# A minibinder against a VapC family toxin

A threonine sits at the end of a helix on the target, a type II toxin-antitoxin system VapC family toxin from Acidobacteriaceae. Acidic side chains surround it, and leucines, valines and exposed backbone lie nearby. This case follows a 92-residue helical minibinder designed against that surface. All structures and outcomes here come from computation, not from experiment.

Target sequence: MKLLFDSHVILWTVYEPERLSPLVTELVTDEANELYVSLATVWELGNKAVVHRLPLAGSSVERMIERIEQLGVIFLPITRSEILASINLPHHHADPFDRVLIAQAQAHQLHLLTKDAHIARYDVPILWQ

Starting binder sequence: LPGMSAAEYRRAERLAEEAAEVKRRGYKVVRRAVRGRRRGDEGALAEARAEIRRIIRRALEENPELEEPLYDFREDLLAEEGLRRLLDYLSR

Computed backbone of the complex, before any changes:
């Protein structure tokens, strides 16, 4: 399967894997699955770490990115068409970073790993349980 | 970028992308080993080490310029307890 992490799930996978559901733990450790992290998520988390001084294991954004890379993820760049698609999404969800993830999941046929049930209002496959 | 021609820049980008692909293949083997250890496969660490070594060897045979961009990846995983420590971290 092609799996796209949201920001909470990637942080749990890297720093607090015990918070993952049994299903998500199995999906992430299965080498047959392709794992994706959006550069929108990297930017979101980098900004939160700088602005809010989030406690990160290893104490840097560079260490966080290294831990994400060690999962064997594909870092997904953001295209102009994906930005425009995110802007044009129905107004069920306001978070601009989540809207980019929804648009990218649709464009690349990805399953979104998220605990946020509000995303279910969009035409995107969601996995948590 | 300062001090670099367009051709030099494109070559550096292609090499970095090639190295990233090799590292991603290695980390897929790590994920398989995590799963194997959770299922009681006592050989998972040794099998992962051997396969990662083969991946790196083949990559360097095909493109010796990968030596520098893969140096830390190889040393971090294949030196002594590097792979064991990563497996322990990901399995917690």
């Amino acid at each position: 399967m092609k799996l796209l992490f949201d920001s909470h799930v990637i942080l749990w996978t890297v720093y607090e894997p015990e918070r993952l559901s049994p299903l998500v733990t199995e999906l992430v450790t299965d080498e047959a699955n392709e794992l994706y992290v959006s550069l929108a998520t990297v930017w979101e988390l980098g900004n939160k770490a700088v602005v809010h001084r989030l406690p990160l294991a290893g104490s840097s954004v560079e260490r966080m990115i290294e831990r994400i890379e060690q999962l064997g993820v594909i870092f997904l760049p953001i295209t102009r068409s994906e930005i425009l698609a995110s802007i044009n999404l129905p107004h069920h969800h306001a978070d601009p970073f989540d809207r980019v993830l929804i648009a990218q999941a649709q464009a690349h046929q990805l399953h979104l790993l998220t605990k946020d049930a509000h995303i279910a209002r969009y035409d995107v496959p969601i996995l948590w349980q | 970028l300062p001090g670099m021609s367009a051709a030099e820049y494109r070559r550096a980008e292609r090499l970095a992308e090639e190295a990233a692909e090799v590292k991603r293949r290695g980390y897929k083997v790590v994920r398989r080993a995590v799963r194997g250890r959770r299922r009681g496969d006592e050989g998972a660490l040794a099998e992962a080490r051997a396969e990662i070594r083969r991946i790196i060897r083949r990559a360097l045979e095909e493109n010796p310029e990968l030596e520098e961009p893969l140096y830390d990846f190889r040393e971090d995983l294949l030196a002594e307890e590097g792979l064991r420590r990563l497996l322990d971290y990901l399995s917690r």

The binder's first helix runs past the target's Thr29 and Gly72, while its fourth helix and tail reach toward the target's Val14 and Arg67. Every substitution is in the binder, and each candidate is made from the best design so far.

## R31H and Y89H

Together, R31H and Y89H likely disfavor complex formation strongly. The binder's Arg31 hydrogen-bonds to the target backbone at Val28, Asn33 and Leu71, and its Tyr89 does so at Val14. Histidine is shorter than either and may fall short of these partners. No reliable docking emerges, and the starting design stays.

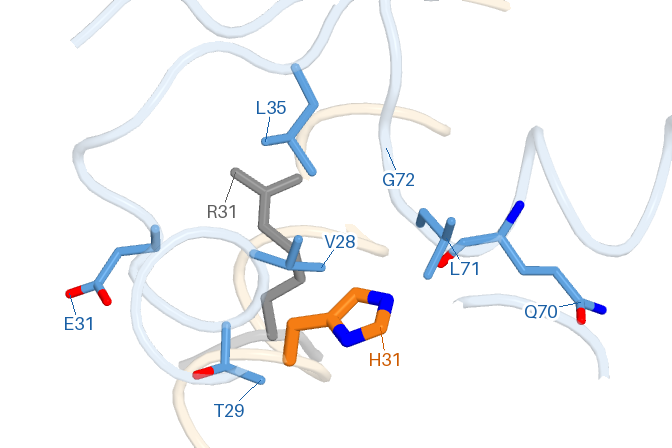
R31H near the target's Val28, Thr29 and Leu71, with the old side chain gray, the new one orange and target residues blue. The close-ups each come from a single predicted structure, whose polar contacts are dashed; some don't hold up in repeat predictions, and the text doesn't count them.

## Y27S and R38H

The binder with Y27S and R38H is predicted to underperform the starting design badly, with no dependable placement. Its Tyr27 lies against the target's Glu69, Gln70 and Gly72, whereas its Arg38 only grazes Thr25 and Thr29. Glycine leaves room for a ring to rest close to the backbone, so shrinking tyrosine to serine is the likelier cause.

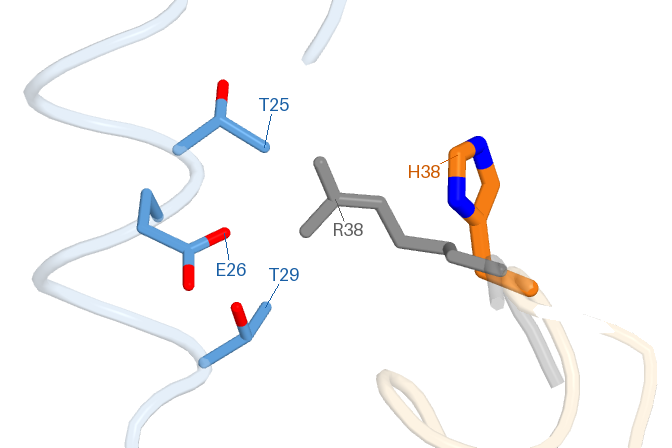
R38H beside the target's Thr25, Glu26 and Thr29.

## R38P and R92L

For R38P with R92L, the computed binding verdict is neutral. The binder's Pro38 has no lasting contact. Its Leu92 gives up arginine's backbone hydrogen bonds to the target's Val14 and Tyr15, but packs against Pro17, Val28 and Thr29. Elsewhere, the binder's Arg39 loses its salt bridge to the target's Glu26, while its Tyr89 and Leu90 gain contact with Leu71. New packing may offset the lost polar contacts. Neither substitution is kept.

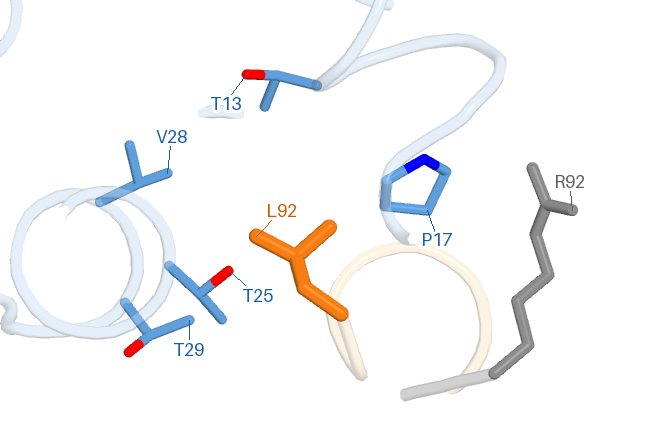
R92L among the target's Pro17, Val28 and Thr29.

## R35Q and R92K

As a result of R35Q and R92K, much predicted affinity is lost, and the model cannot settle on a complex. The binder's Arg35 forms salt bridges with the target's Glu26 and Asp30, which neutral glutamine cannot do. Since the previous candidate tolerates losing the binder's Arg92, suspicion falls mainly on position 35.

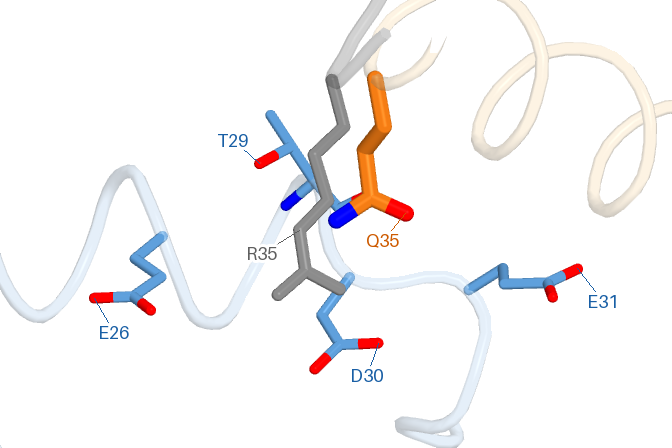
R35Q facing the target's Glu26, Thr29 and Asp30.

## Y27F and R39Y

Against the target, Y27F and R39Y are expected to make a much worse binder, one with no convincing placement. Phenylalanine keeps the ring over the target's Gly72 but lacks the hydroxyl, and tyrosine at binder position 39 cannot form the salt bridge to Glu26. That bridge also disappears in the neutral candidate, so its loss alone may not explain the result.

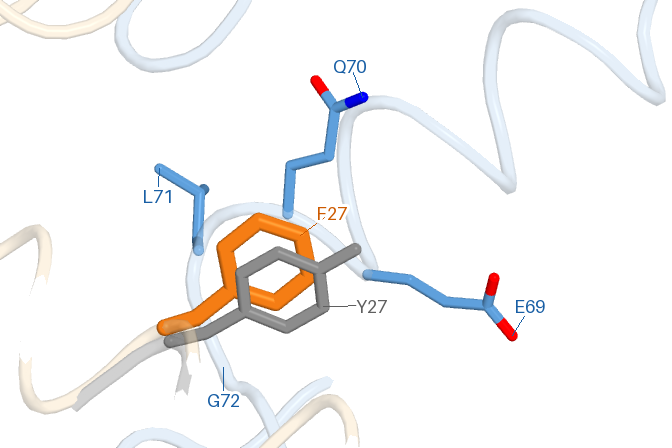
Y27F against the target's Glu69, Gln70 and Gly72.

## E21A and Y89R

E21A with Y89R likely favors complex formation strongly. Binder position 21 makes no steady contact before or after. The binder's Arg89 retains tyrosine's hydrogen bond to the target's Val14 backbone and its packing on Arg67, and adds a hydrogen bond to Gln70. A long, flexible donor seems to suit this spot despite the like charge of Arg67.

The binder's Val34 and Leu90 also come to rest on the target's Thr29 and Leu71, respectively, while its Lys23 loses a salt bridge to Glu69 and its Arg92 a hydrogen bond to Val14. Removing a glutamate may itself help near an acidic surface, so the credit cannot be divided. Both substitutions carry forward in the new best design so far.

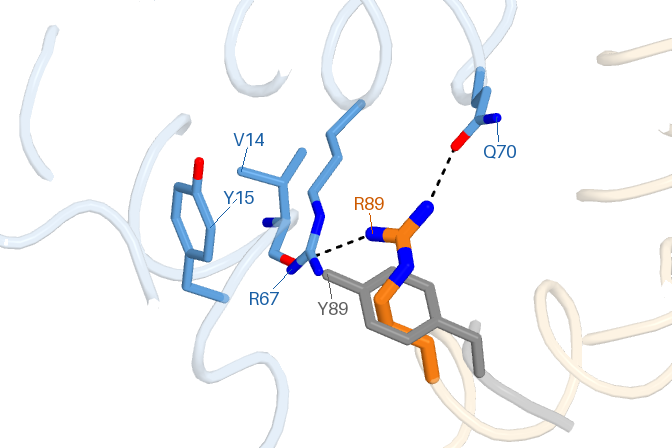
Y89R among the target's Val14, Arg67 and Gln70.

## K28N and V34Q

The binder with K28N and V34Q is modelled to fall far behind the best design so far. Binder position 28 only brushes the target either way, but Gln34 loses most of valine's packing on the target's Thr29. The binder's Arg38 gains a hydrogen bond to that threonine, yet its Tyr27 leaves Gly72, its Arg31 leaves Thr29, and its Arg32 loses a salt bridge to Glu31. The first helix appears to sit less snugly.

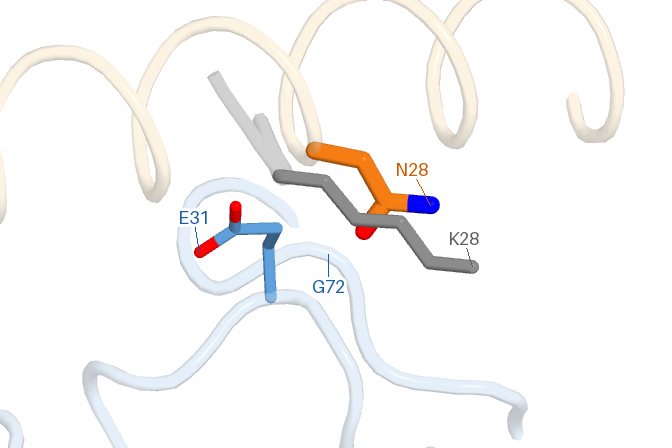
K28N near the target's Glu31 and Gly72.

## K28R and R89Y

With K28R and R89Y, the predicted verdict on binding is very unfavorable. The binder's Arg28 remains peripheral. Its restored Tyr89 still bonds to the target's Val14 backbone but loses Gln70 and Arg67, and packing on Gly72, Thr25 and Pro17 fades elsewhere. This near-reversal supports arginine at binder position 89, although K28R prevents a clean test.

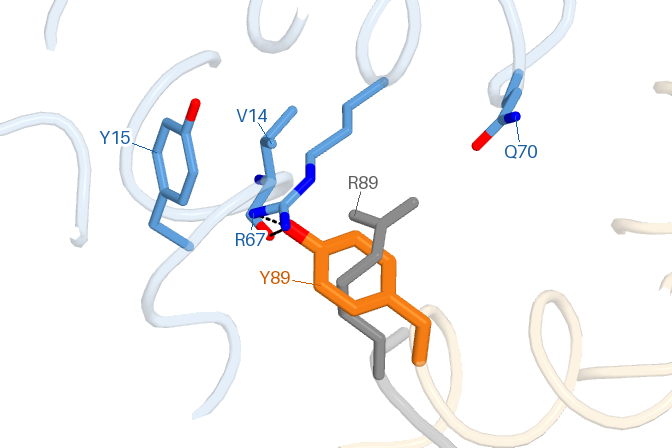
R89Y beside the target's Val14, Arg67 and Gln70.

## K23N and R24E

K23N and R24E cost a large share of the computed affinity and leave the docking uncertain. The binder's Lys23 has no steady partner by this stage, whereas its Arg24 lies along the target's Gly72 and Ile74. Glutamate offers less chain for packing and brings negative charge toward the target's Glu69, a plausible source of the loss.

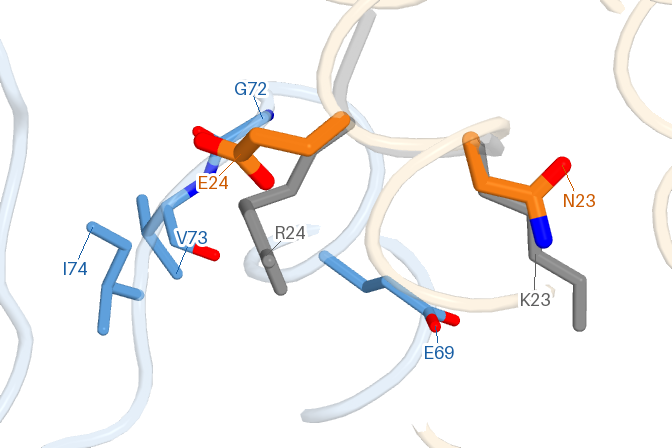
R24E and K23N near the target's Glu69, Gly72 and Ile74.

## R35I and R38D

R35I and R38D make for a far worse binder in the model, which finds no trustworthy complex. Isoleucine cannot pair with the target's Glu26 and Asp30. Aspartate replaces the binder's Arg38, now resting on the target's Thr25, and puts an acid near Glu26. Both changes probably erode the match of charges.

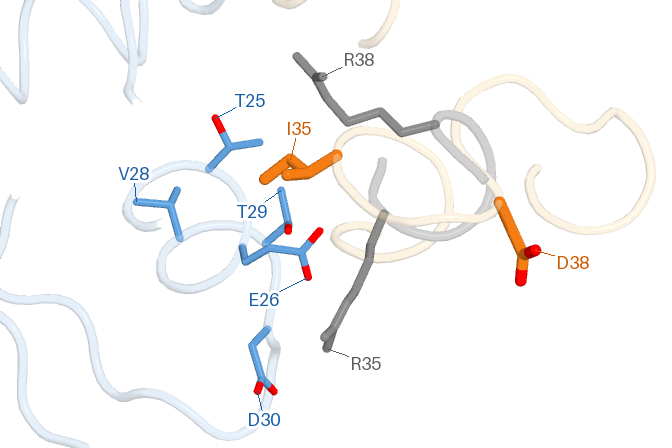
R35I and R38D opposite the target's Thr25, Glu26 and Asp30.

## K28Y and R32N

The pairing of K28Y with R32N likely works strongly against complex formation. The binder's Arg32 packs against the target's Glu31 and forms a salt bridge with it, and its Lys28 skims the same residue. Neutralizing both removes the positive charge facing that glutamate, which may be why no clear binding mode appears.

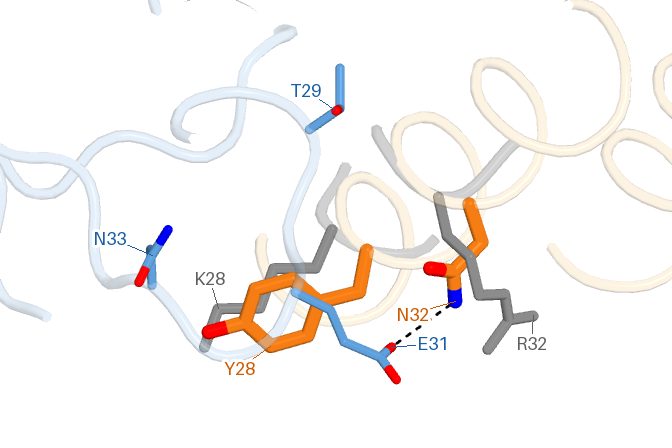
K28Y and R32N around the target's Glu31 and Asn33.

## R31E and R89Q

The binder carrying R31E and R89Q is expected to trail the best design so far by a wide margin, and cannot be docked reliably. Its Arg31 packs on the target's Thr29 and Leu35 while bonding to the backbone of Asn33 and Leu71. Glutamate cannot donate hydrogen bonds to backbone carbonyls, and glutamine at binder position 89 may be too short to span the target's Val14 and Gln70.

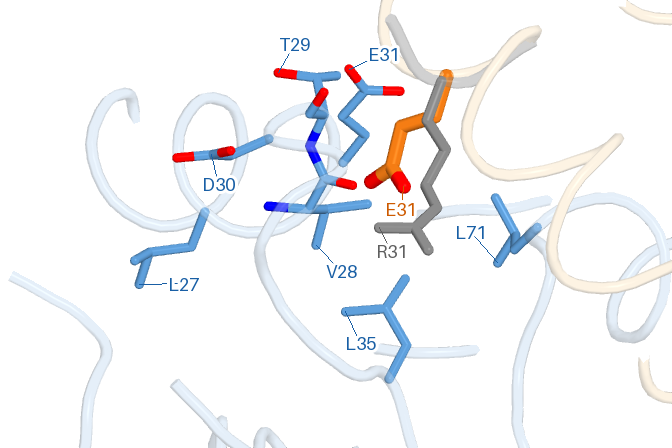
R31E near the target's Thr29, Leu35 and Leu71.

## R32E and L90Q

On R32E and L90Q, the modelled binding verdict is sharply unfavorable, with no stable placement. The binder's Glu32 would confront the target's Glu31 with like charge, and its Gln90 replaces a leucine that packs on the target's Leu71. Either repulsion or lost nonpolar contact could be responsible.

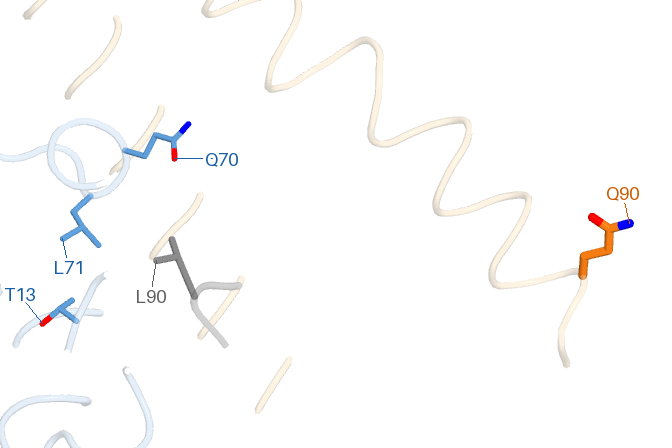
L90Q beside the target's Thr13, Gln70 and Leu71.

## R53E and R89W

With R53E and R89W, predicted affinity falls. Binder position 53, on the second helix, has no lasting target contact. The binder's Trp89 keeps the hydrogen bond to the target's Val14 and packs on Val14, Arg67 and Leu71, but loses the bond to Gln70. Salt bridges rearrange along the first helix, and packing on the target's Thr25 and Thr29 slips. The extra aromatic surface apparently does not compensate.

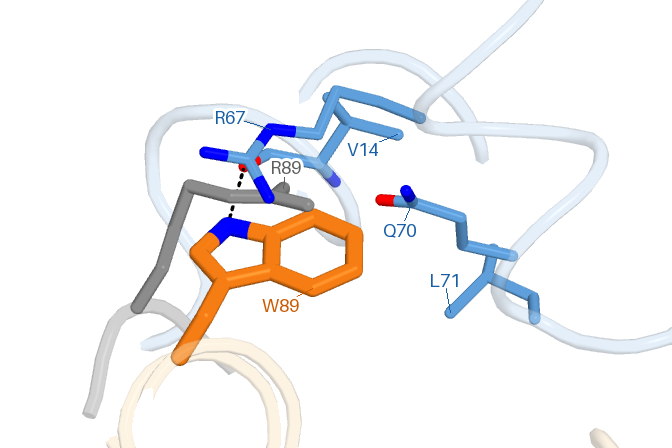
R89W among the target's Val14, Arg67, Gln70 and Leu71.

## R35F and R92K

R35F and R92K are predicted to yield a much poorer binder, with no credible docking. Phenylalanine, like glutamine and isoleucine before it, offers no charge to the target's Glu26 and Asp30. Lysine may also reproduce poorly the contacts of the binder's Arg92, now with the target's Tyr15 backbone, Pro17 and Glu18.

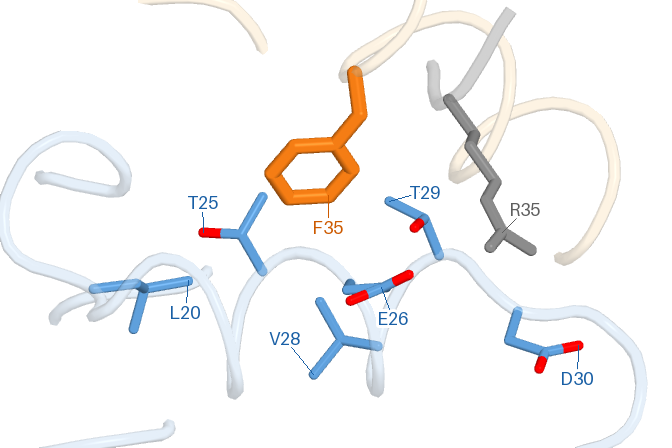
R35F opposite the target's Glu26, Thr29 and Asp30.

## R24K and Y27S

R24K combined with Y27S likely hinders complex formation severely, and the binder's position is left unresolved. Lysine preserves the charge but lacks arginine's flat end for lying against the target's Gly72 and Ile74. Serine again removes the neighboring ring, so cover over this patch probably thins.

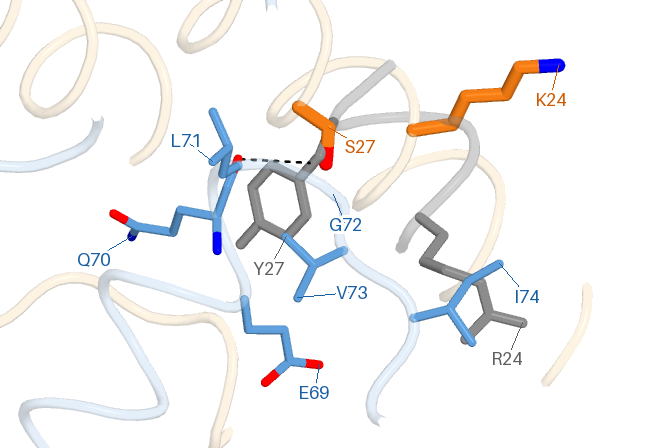
Y27S and R24K over the target's Gln70, Gly72 and Ile74.

## A6P and R89W

The binder with A6P and R89W underperforms the best design so far in the prediction. Its position 6 makes no steady contact, though proline could disturb the start of the helix. Its Trp89 packs on the target's Val14, Arg67 and Leu71 without either of arginine's hydrogen bonds, and its Val34, Arg38 and Leu90 lose their packing. A similar setback with two different companion substitutions points toward the tryptophan.

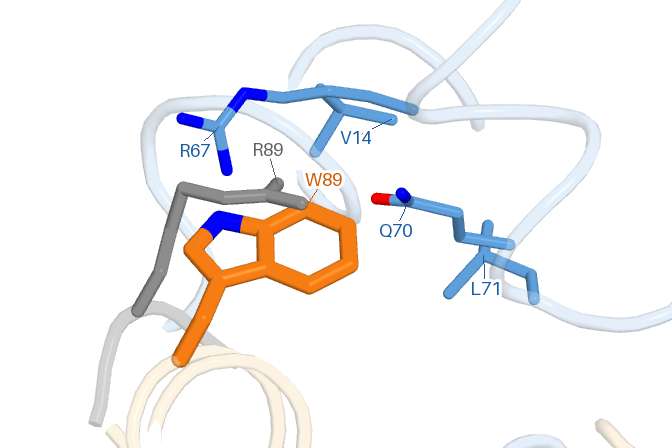
R89W beside the target's Val14, Arg67 and Leu71.

## L87I and S91A

For L87I and S91A, the computed binding verdict is favorable. Neither position, both on the binder's fourth helix, touches the target steadily before or after. The only new contact is a hydrogen bond from the binder's Arg35 to the target's Glu26 backbone. Alanine may steady the helix, but the contacts do not really explain the gain. Both substitutions join the best design so far.

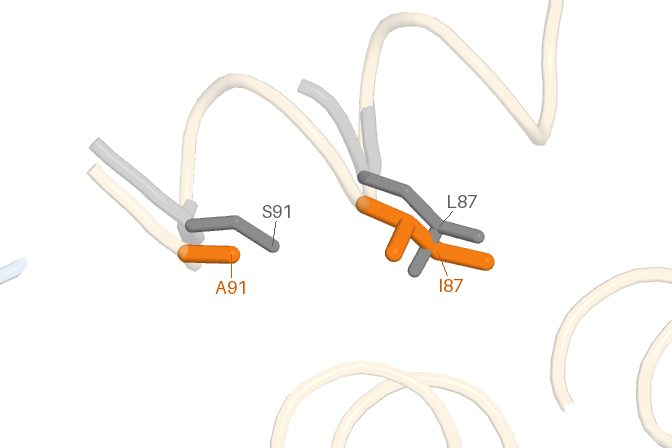
L87I and S91A, with no target residue close enough to be drawn.

## R31S and R92S

As a result of R31S and R92S, expected affinity drops steeply, and no well-defined complex remains. Serine is presumably too short to reach the target's Asn33 and Leu71 backbone from binder position 31, or Tyr15 and Glu18 from position 92. Histidine, glutamate and serine at position 31 all accompany large losses, though never as lone substitutions.

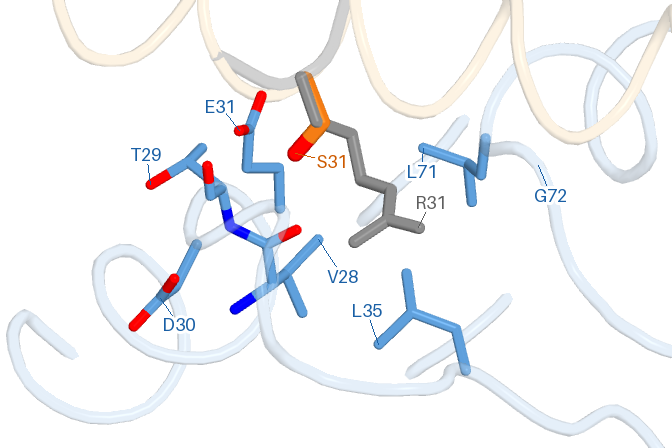
R31S near the target's Thr29, Leu35 and Leu71.

## The resulting design

The best design overall carries E21A, L87I, Y89R and S91A. It is predicted to bind far better than the starting design, and its interface is modelled with confidence.

Final binder sequence: LPGMSAAEYRRAERLAEEAAAVKRRGYKVVRRAVRGRRRGDEGALAEARAEIRRIIRRALEENPELEEPLYDFREDLLAEEGLRRLIDRLAR

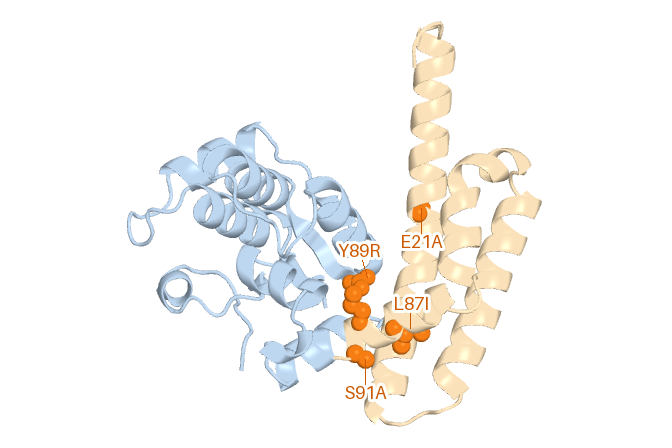
The whole final complex, with the target pale blue, the binder pale orange and side chains that differ from the start as orange spheres.

## What this target wants

The predictions favor a positively charged first helix. The binder's Arg35 pairs with the target's Glu26 and Asp30, its Arg32 pairs with Glu31, and its Arg31 reaches the backbone at Asn33 and Leu71. Packing completes this face, with the binder's Arg24 and Tyr27 around the target's Gly72 and its compact, nonpolar Val34 on Thr29.

On the fourth helix, they favor arginine at position 89, bonding to the target's Val14 and Gln70, over tyrosine or tryptophan, with the binder's Leu86 and Leu90 packing on Gln70 and Leu71. Binder positions 38 and 92 look more permissive, at least in the starting design.

The predictions argue against acids or neutral replacements at the central arginines, a small side chain at position 27, and polar residues at 34 or 90. Because substitutions come in pairs throughout, each single-position preference remains an inference.